Interviewer: How does a nanobody grip a largely helical surface where greasy side chains lie among charged and polar ones? That is the problem posed by this DUF4296 domain-containing protein from Flavobacterium.

Target sequence: MKTGLALLSFLFLLTSCKDTGISKPKNLIEEDKMVDIIYDLALLEGIKVHNPANLQNVNSNEFVCKKYKIDSLQFVKSTQFYASDISNYKKMYEEVGKRIEKNKSYLDSIESKANKK

Starting nanobody: QVQLQESGGGLVQAGGSLRLSCAASGNTLGIIFTGWYRQAPGKEREFVAGIFLGLTLYADSVKGRFTISRDNAKNTVYLQMNSLKPEDTAVYYCAATGLSRLTNYWGQGTQVTVSS

The two are predicted to dock like this:
């Protein structure tokens, strides 16, 4: 699998999104929900990377659409819209990272308390 | 540490049904995926069905025939296998993945044999 394919798609989106031409979709996925989706996808990819036998046949787009009950076109257009603002898109990914670390810290704290007795 | 114990395997005729169980014990908090894999002799281990972040997932080869479910009170995941075919013959492994390390815990496996 080439990791560069996502970068090429991202570059195409940037060249398609001139400074004044793109309006937000009418059914734009709310930003908070989009962050939730990215978080789930990060976990899915993390599982696939750490265990090559795991979940390899799970299509990420199909997974998202089923779980969140959204249309595939809706998801694509929402992604394109958020990606057109690179600064905000980066902040959304940073929020995903913070959620992962927060959840790990919480689980470590609970495990530490259980081990004290 | 999480321990997984499979049960419910056996010999069944084609068209028959089996129900596999995977009981989890130990520190199960933070488990984000629990599922089933299978490995036939001479083949690579393959995904069968799983529950990931609340969504059930199925391999194409088992959709409509297999159903995964979970009993949270018992920390147990079930695989109901209907309309079994000889090609479903394999050792079935339970797996679980925790958020902290994103690596799998594996059960010992249970043999499922489907005769024609």
């Amino acid at each position: 699998m080439k990791t560069g394919l996502a970068l090429l798609s991202f570059l195409f989106l940037l060249t398609s999104c001139k400074d004044t031409g793109i309006s937000k979709p009418k059914n734009l996925i709310e930003e908070d929900k989009m962050v939730d989706i990215i978080y789930d996808l990060a976990l899915l990819e993390g599982i696939k990377v750490h265990n090559p036998a795991n979940l390899q046949n799970v299509n990420s787009n199909e997974f998202v659409c089923k779980k969140y009950k959204i249309d595939s076109l809706q998801f694509v257009k929402s992604t394109q819209f958020y990606a057109s603002d690179i600064s905000n898109y980066k902040k959304m990914y940073e929020e995903v990272g913070k959620r992962i670390e927060k959840n790990k810290s919480y689980l470590d704290s609970i495990e530490s308390k259980a081990n004290k007795k | 540490q999480v321990q997984l114990q499979e049960s419910g395997g056996g010999l069944v005729q084609a068209g028959g049904s089996l129900r596999l169980s995977c009981a989890a014990s130990g520190n199960t908090l933070g488990i984000i995926f629990t599922g089933w894999y299978r490995q036939a002799p001479g083949k690579e281990r393959e995904f069968v069905a799983g529950i990931f972040l609340g969504l059930t997932l199925y391999a194409d080869s088992v959709k409509g025939r297999f159903t995964i479910s979970r009993d949270n009170a018992k920390n147990t995941v079930y695989l109901q296998m209907n309309s079994l075919k000889p090609e479903d013959t394999a050792v079935y492994y339970c797996a679980a993945t925790g958020l902290s390390r994103l690596t799998n815990y594996w059960g010992q496996g249970t043999q499922v044999t489907v005769s024609s």

Designer: All structures and outcomes here are computed from modelled interfaces, not measured. Numbering is sequential along each chain, and each step mutates the parent, the best binder so far.

Interviewer: Binder Gly30 grazes target Leu107, and binder Leu102 rests on target Gly46 and His50. Is G30M/L102A deleterious to binding?

Designer: Yes, severely, the prediction says. No reliable pose emerges, and neither mutation can be blamed separately.

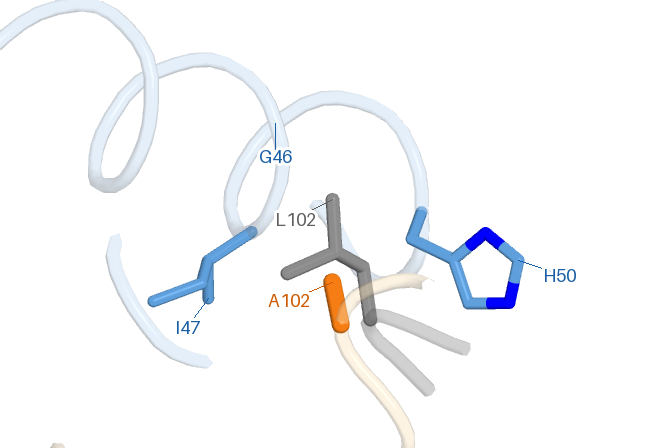
L102A near target Gly46, Ile47 and His50, with the old side chain gray, the new orange and target residues blue. Here and below, any dashes link polar atoms that lie close in one sampled model; a bond that most other predictions lack is treated as absent in the text.

Interviewer: Binder Phe52 meets target Leu43, Leu44, Ile47 and Phe63, and binder Thr97 also meets Ile47. Would F52Y/T97M compromise the hold?

Designer: Yes, a large loss is predicted, without a dependable pose. Burying a hydroxyl or adding bulk might be responsible.

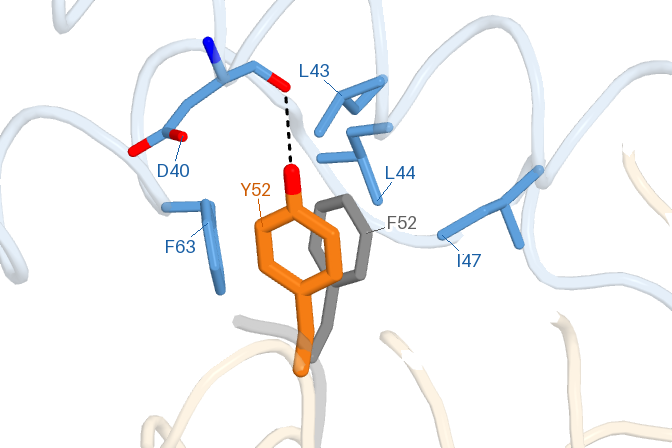
F52Y among target Leu43, Leu44, Ile47 and Phe63.

Interviewer: Binder Leu29 touches target Leu107. Binder Leu53 touches target Asp40 and Leu43, with a backbone hydrogen bond to Lys67. Does L29Y/L53Q enhance binding?

Designer: No, predicted binding falls. The pose is uncertain, leaving the cause open.

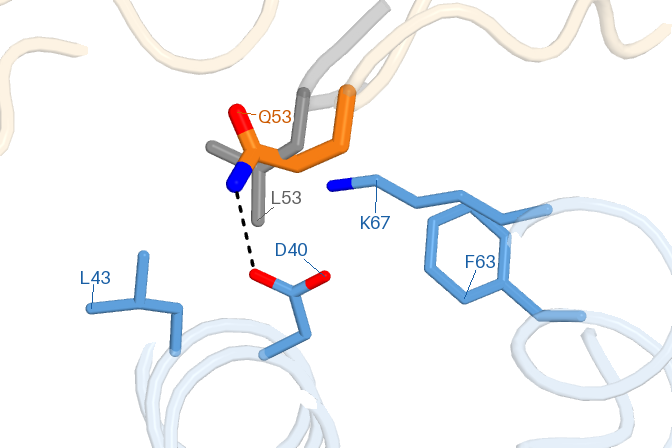
L53Q near target Asp40, Leu43 and Lys67.

Interviewer: Binder Asn104 hydrogen-bonds to target Asn54. Would you expect N104E to help engagement?

Designer: No, I expect it to hinder this parent greatly. There is no trustworthy pose to explain why.

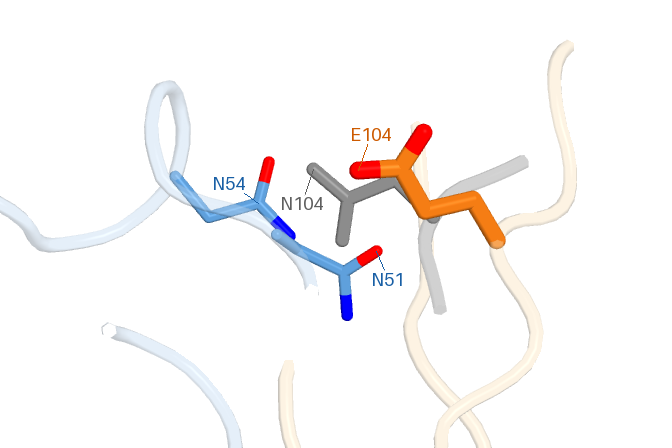
N104E beside target Asn51 and Asn54.

Interviewer: Binder Leu55 lies against target Phe63 and Lys66, and binder Leu102 against target Gly46 and His50. Would L55S/L102F outcompete the parent?

Designer: Yes, by a wide predicted margin, so it becomes the parent. Binder Ser55 retains target Phe63, while Phe102 spans target Leu43, Gly46, Ile47 and His50. Binder Leu57 gains target Phe63, though Leu53 loses its backbone bond. The broad ring may cover the hydrophobic helix face better, but the mutations share the credit.

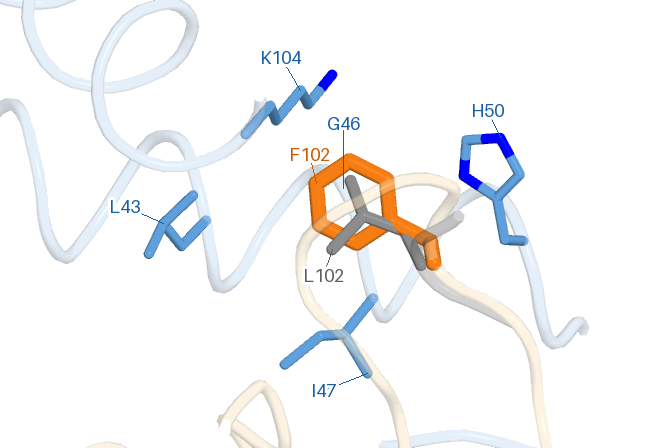
L102F against target Leu43, Gly46, Ile47 and His50.

Interviewer: Binder Phe33 contacts target Ile47 and Leu55, and binder Leu99 contacts target Leu43, Asn103, Lys104 and Leu107. Is F33S/L99K deleterious?

Designer: Yes, in the prediction. Binder Ser33 only brushes target Ile47, and Lys99 keeps just target Asn103 and Leu107. Both mutations give up nonpolar contact, which probably explains the loss.

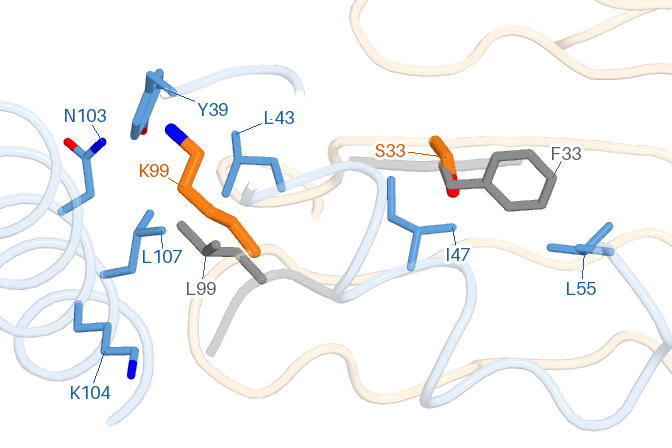
F33S/L99K with target Leu43, Ile47, Leu55 and Leu107.

Interviewer: Binder Phe102 covers the target helix from Leu43 to His50, and binder Asn104 bonds to the backbone of His50. Would F102L/N104D compromise the hold?

Designer: Yes, the modelled hold weakens. Binder Asp104 hydrogen-bonds to target Asn51 and Asn54, but Leu102 reaches only target Gly46 and His50. The new bonds may not repay the lost packing.

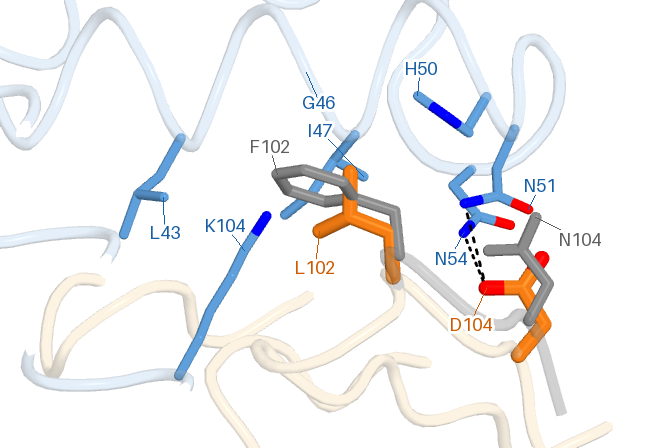
F102L/N104D near target Ile47, His50, Asn51 and Asn54.

Interviewer: Binder Ser100 hydrogen-bonds to target Asp108. Does S100K enhance binding?

Designer: Yes, predicted binding improves, and the mutation is kept. The lysine lies on target Leu107 and forms salt bridges with Asp108 and Glu111. Its long, positively tipped chain seems suited to a greasy patch bordered by acids.

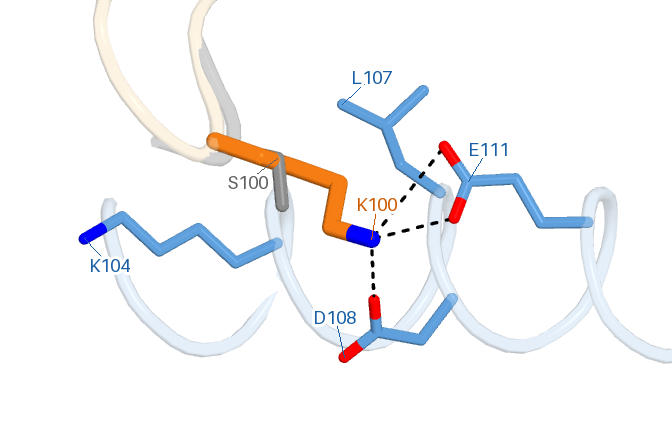
S100K beside target Leu107, Asp108 and Glu111.

Interviewer: Binder Leu53 now skims target Tyr39, Asp40, Leu43 and Lys67, while binder Thr97 skims target Ile47 and Asn51. Should L53K/T97Y help engagement?

Designer: No, it is predicted to hinder it badly. Binder Lys53 pairs with target Asp40 but sits near the positive Lys67, and binder Tyr97 presses on target Ile47. Repulsion or crowding could outweigh the salt bridge.

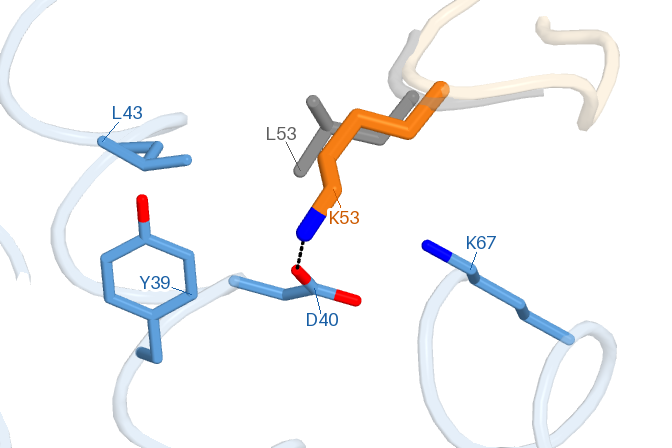
L53K near target Asp40 and Lys67.

Interviewer: Binder Lys100 bridges target Asp108 and Glu111, and binder Phe102 covers target Gly46, Ile47 and His50. Would K100S/F102G outcompete the parent?

Designer: No, it is expected to lose heavily. No pose is reliable, plausibly because charge pairing and ring packing disappear together.

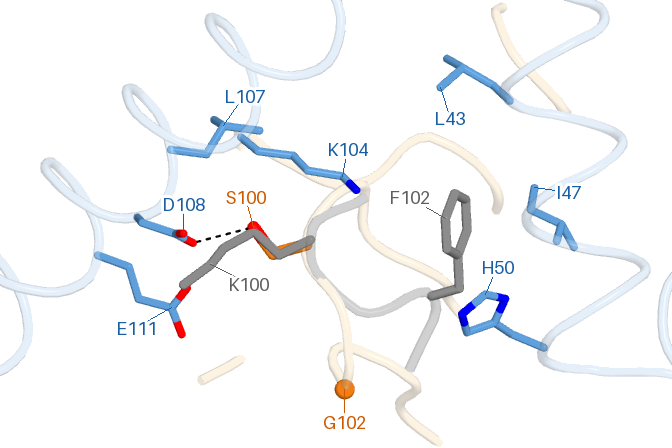
K100S/F102G with target Ile47, His50, Asp108 and Glu111.

Interviewer: Binder Phe33 touches target Ile47, and binder Asn104 bonds to the backbone of target His50. Is F33L/N104E deleterious?

Designer: No, it is computed to be advantageous, and both mutations carry forward. Binder Leu33 contacts target Ile47 and Leu55, while Glu104 hydrogen-bonds to target Asn51 and Asn54. Binder Phe47 gains a backbone bond with target Asn57. Since N104E alone fared badly earlier, its value apparently depends on the surrounding residues.

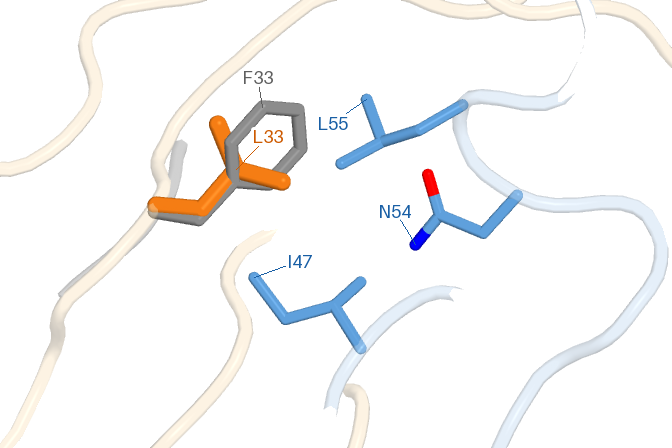
F33L near target Ile47, Asn54 and Leu55.

Interviewer: Binder Ala59 grazes target Asn57, and binder Arg101 makes a backbone bond with target His50. Would A59T/R101Y compromise the hold?

Designer: Unlikely; the predicted hold is about the same, so the parent stays. Each replacement only brushes the same partner, suggesting peripheral side chains.

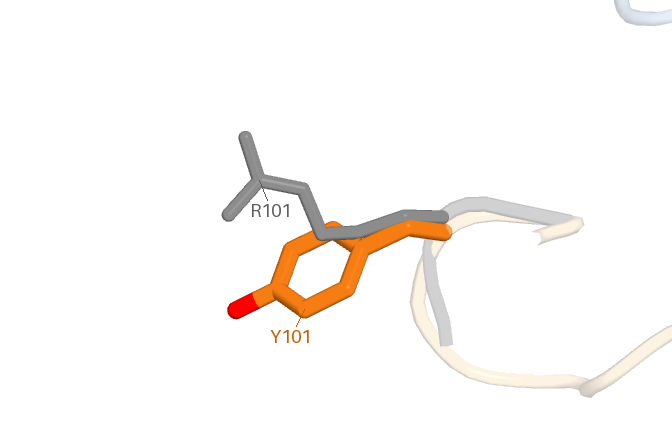
R101Y, with no target residue close enough to draw.

Interviewer: Binder Leu29 rests on target Leu107 and Ile110. Does L29Q enhance binding?

Designer: No, computed binding is essentially unaltered. The glutamine scarcely reaches target Leu107, so that packing seems dispensable here.

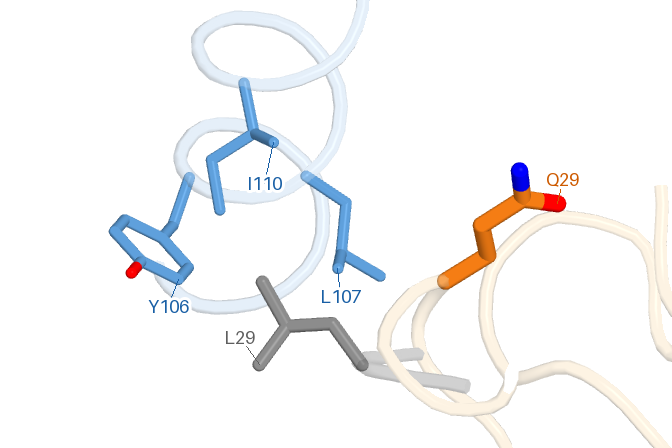
L29Q near target Tyr106, Leu107 and Ile110.

Interviewer: Returning to binder Ala59 and Arg101, beside target Asn57 and His50, would you expect A59L/R101S to help?

Designer: No, modelled engagement seems unaffected. The leucine settles against target Asn57 and the serine grazes His50, again suggesting that these side chains matter little.

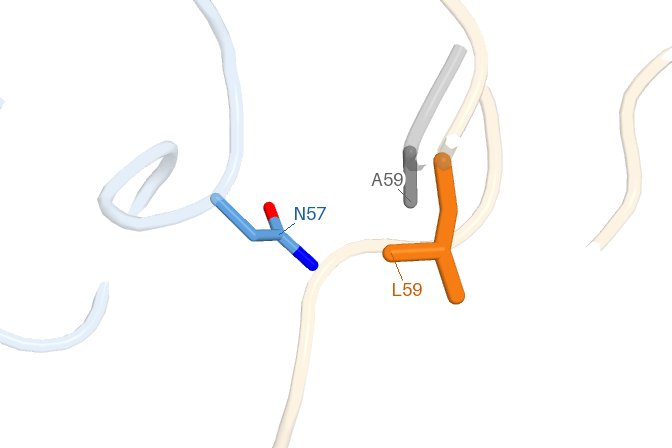
A59L beside target Asn57.

Interviewer: Binder Phe52 sits among target Asp40, Leu43, Leu44, Ile47 and Phe63, and binder Phe102 on target Gly46, Ile47 and His50. Would F52L/F102N outcompete the parent?

Designer: No, it is predicted to trail far behind, with no convincing pose. Removing both rings probably strips away too much hydrophobic contact.

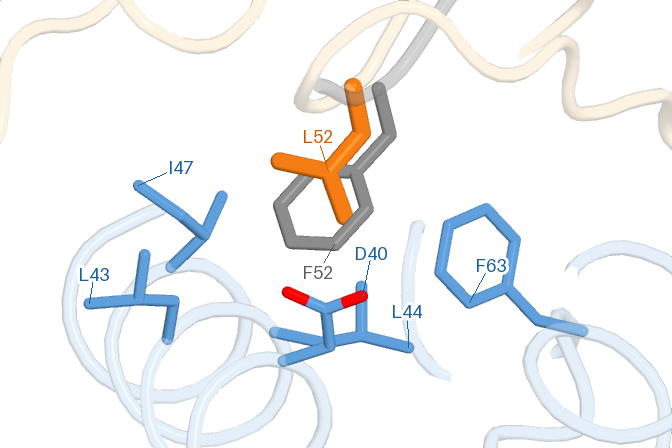
F52L among target Leu43, Leu44, Ile47 and Phe63.

Interviewer: Binder Lys100 touches target Leu107 and pairs with Asp108 and Glu111. Is K100W deleterious?

Designer: Yes, predicted binding weakens. The tryptophan leans on target Lys104 and Asp108 without salt bridges, and binder Leu29 loses target Leu107. Bulk apparently cannot replace positive charge here.

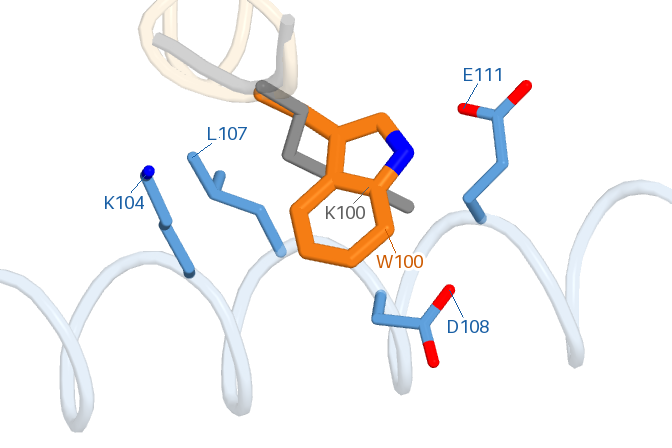
K100W near target Lys104, Asp108 and Glu111.

Interviewer: Binder Leu57 contacts target Phe63. Binder Phe102 covers target Gly46, Ile47 and His50, with a backbone bond to Asn51. Would L57I/F102M compromise the hold?

Designer: Unlikely; the modelled hold is similar, and the parent stays. The isoleucine contacts target Val58 and Phe63, while the methionine keeps the ring's packing partners without the backbone bond. Comparable nonpolar coverage may suffice.

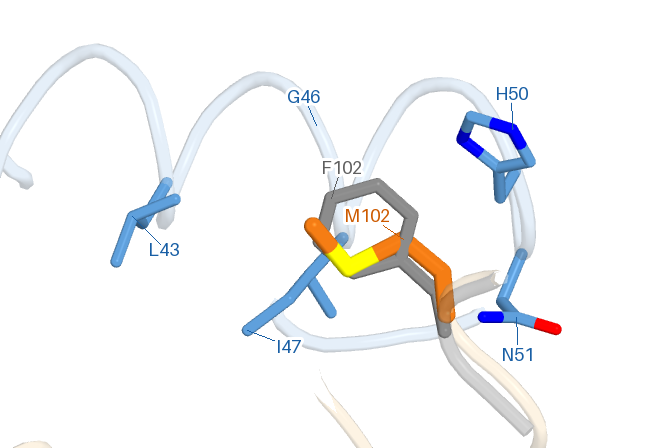
F102M against target Gly46, Ile47 and His50.

Interviewer: With binder Leu57 still on target Phe63, does L57P enhance binding?

Designer: No, predicted binding drops sharply. The proline touches target Val58 and Phe63, and nearby contacts are both gained and lost, offering no clear explanation. Its constrained backbone might distort CDR2.

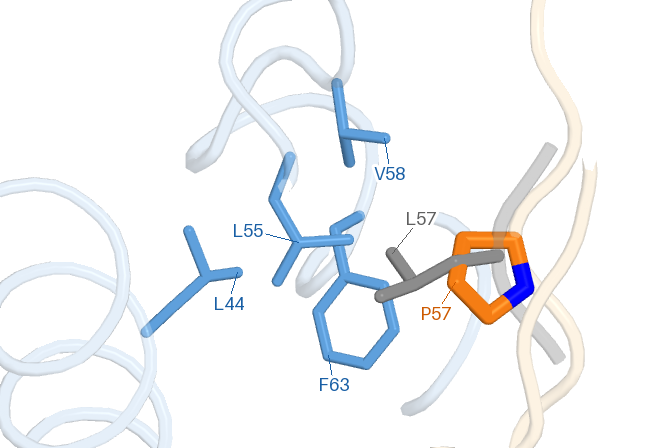
L57P near target Val58 and Phe63.

Interviewer: Binder Gly30 skims target Leu107, and binder Leu57 meets target Phe63. Should G30P/L57V help engagement?

Designer: No, a large setback is predicted. The proline contacts target Leu107 and the valine contacts Val58 and Phe63, but binder Glu104 loses its bond to target Asn51. Loop strain is possible, though neither mutation is isolated.

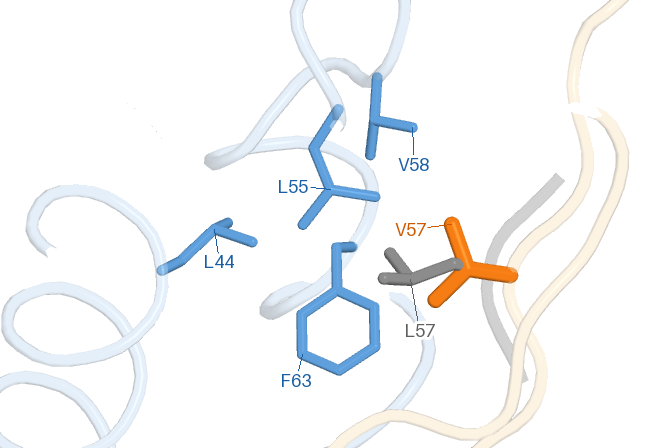
L57V near target Val58 and Phe63.

Interviewer: Which design comes out best overall?

Designer: The one carrying F33L/L55S/S100K/L102F/N104E. It has a confidently modelled interface and is predicted to bind far better than the start.

Final sequence: QVQLQESGGGLVQAGGSLRLSCAASGNTLGIILTGWYRQAPGKEREFVAGIFLGSTLYADSVKGRFTISRDNAKNTVYLQMNSLKPEDTAVYYCAATGLKRFTEYWGQGTQVTVSS

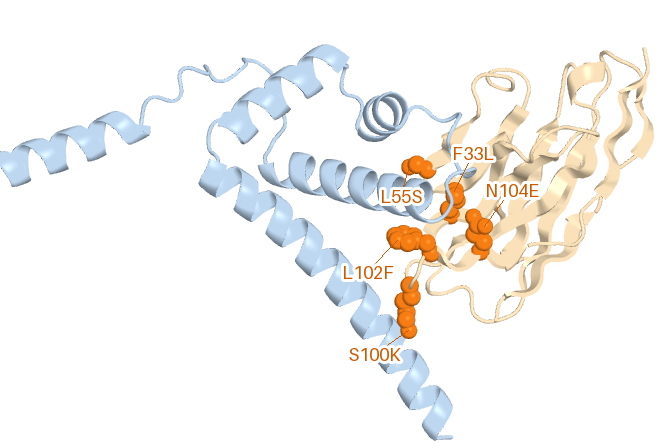
The final complex, with the target pale blue, the binder pale orange and side chains that differ from the start as orange spheres.

Interviewer: What does this target want from a binder?

Designer: The predictions favor large nonpolar side chains at binder positions 52 and 102, covering the target helix around Ile47. Phenylalanine serves at both, and methionine at 102 is tolerated alongside L57I. Binder leucines at 33, 57 and 99 extend that coverage to target Leu55, Phe63 and Leu107, while a small serine suffices at binder position 55.

Among polar contacts, the clearest preference is binder Lys100 facing target Asp108 and Glu111. Binder Glu104 can bond to target Asn51 and Asn54, but is favored only in combination with other mutations. Binder positions 29, 59 and 101 look more forgiving.

The predictions argue against small or polar replacements at binder position 102, giving up nonpolar contact at 33 and 99 together, and proline at 57. They also suggest caution with proline at 30 and with positive charge beside target Lys67, though each appears only with a second mutation.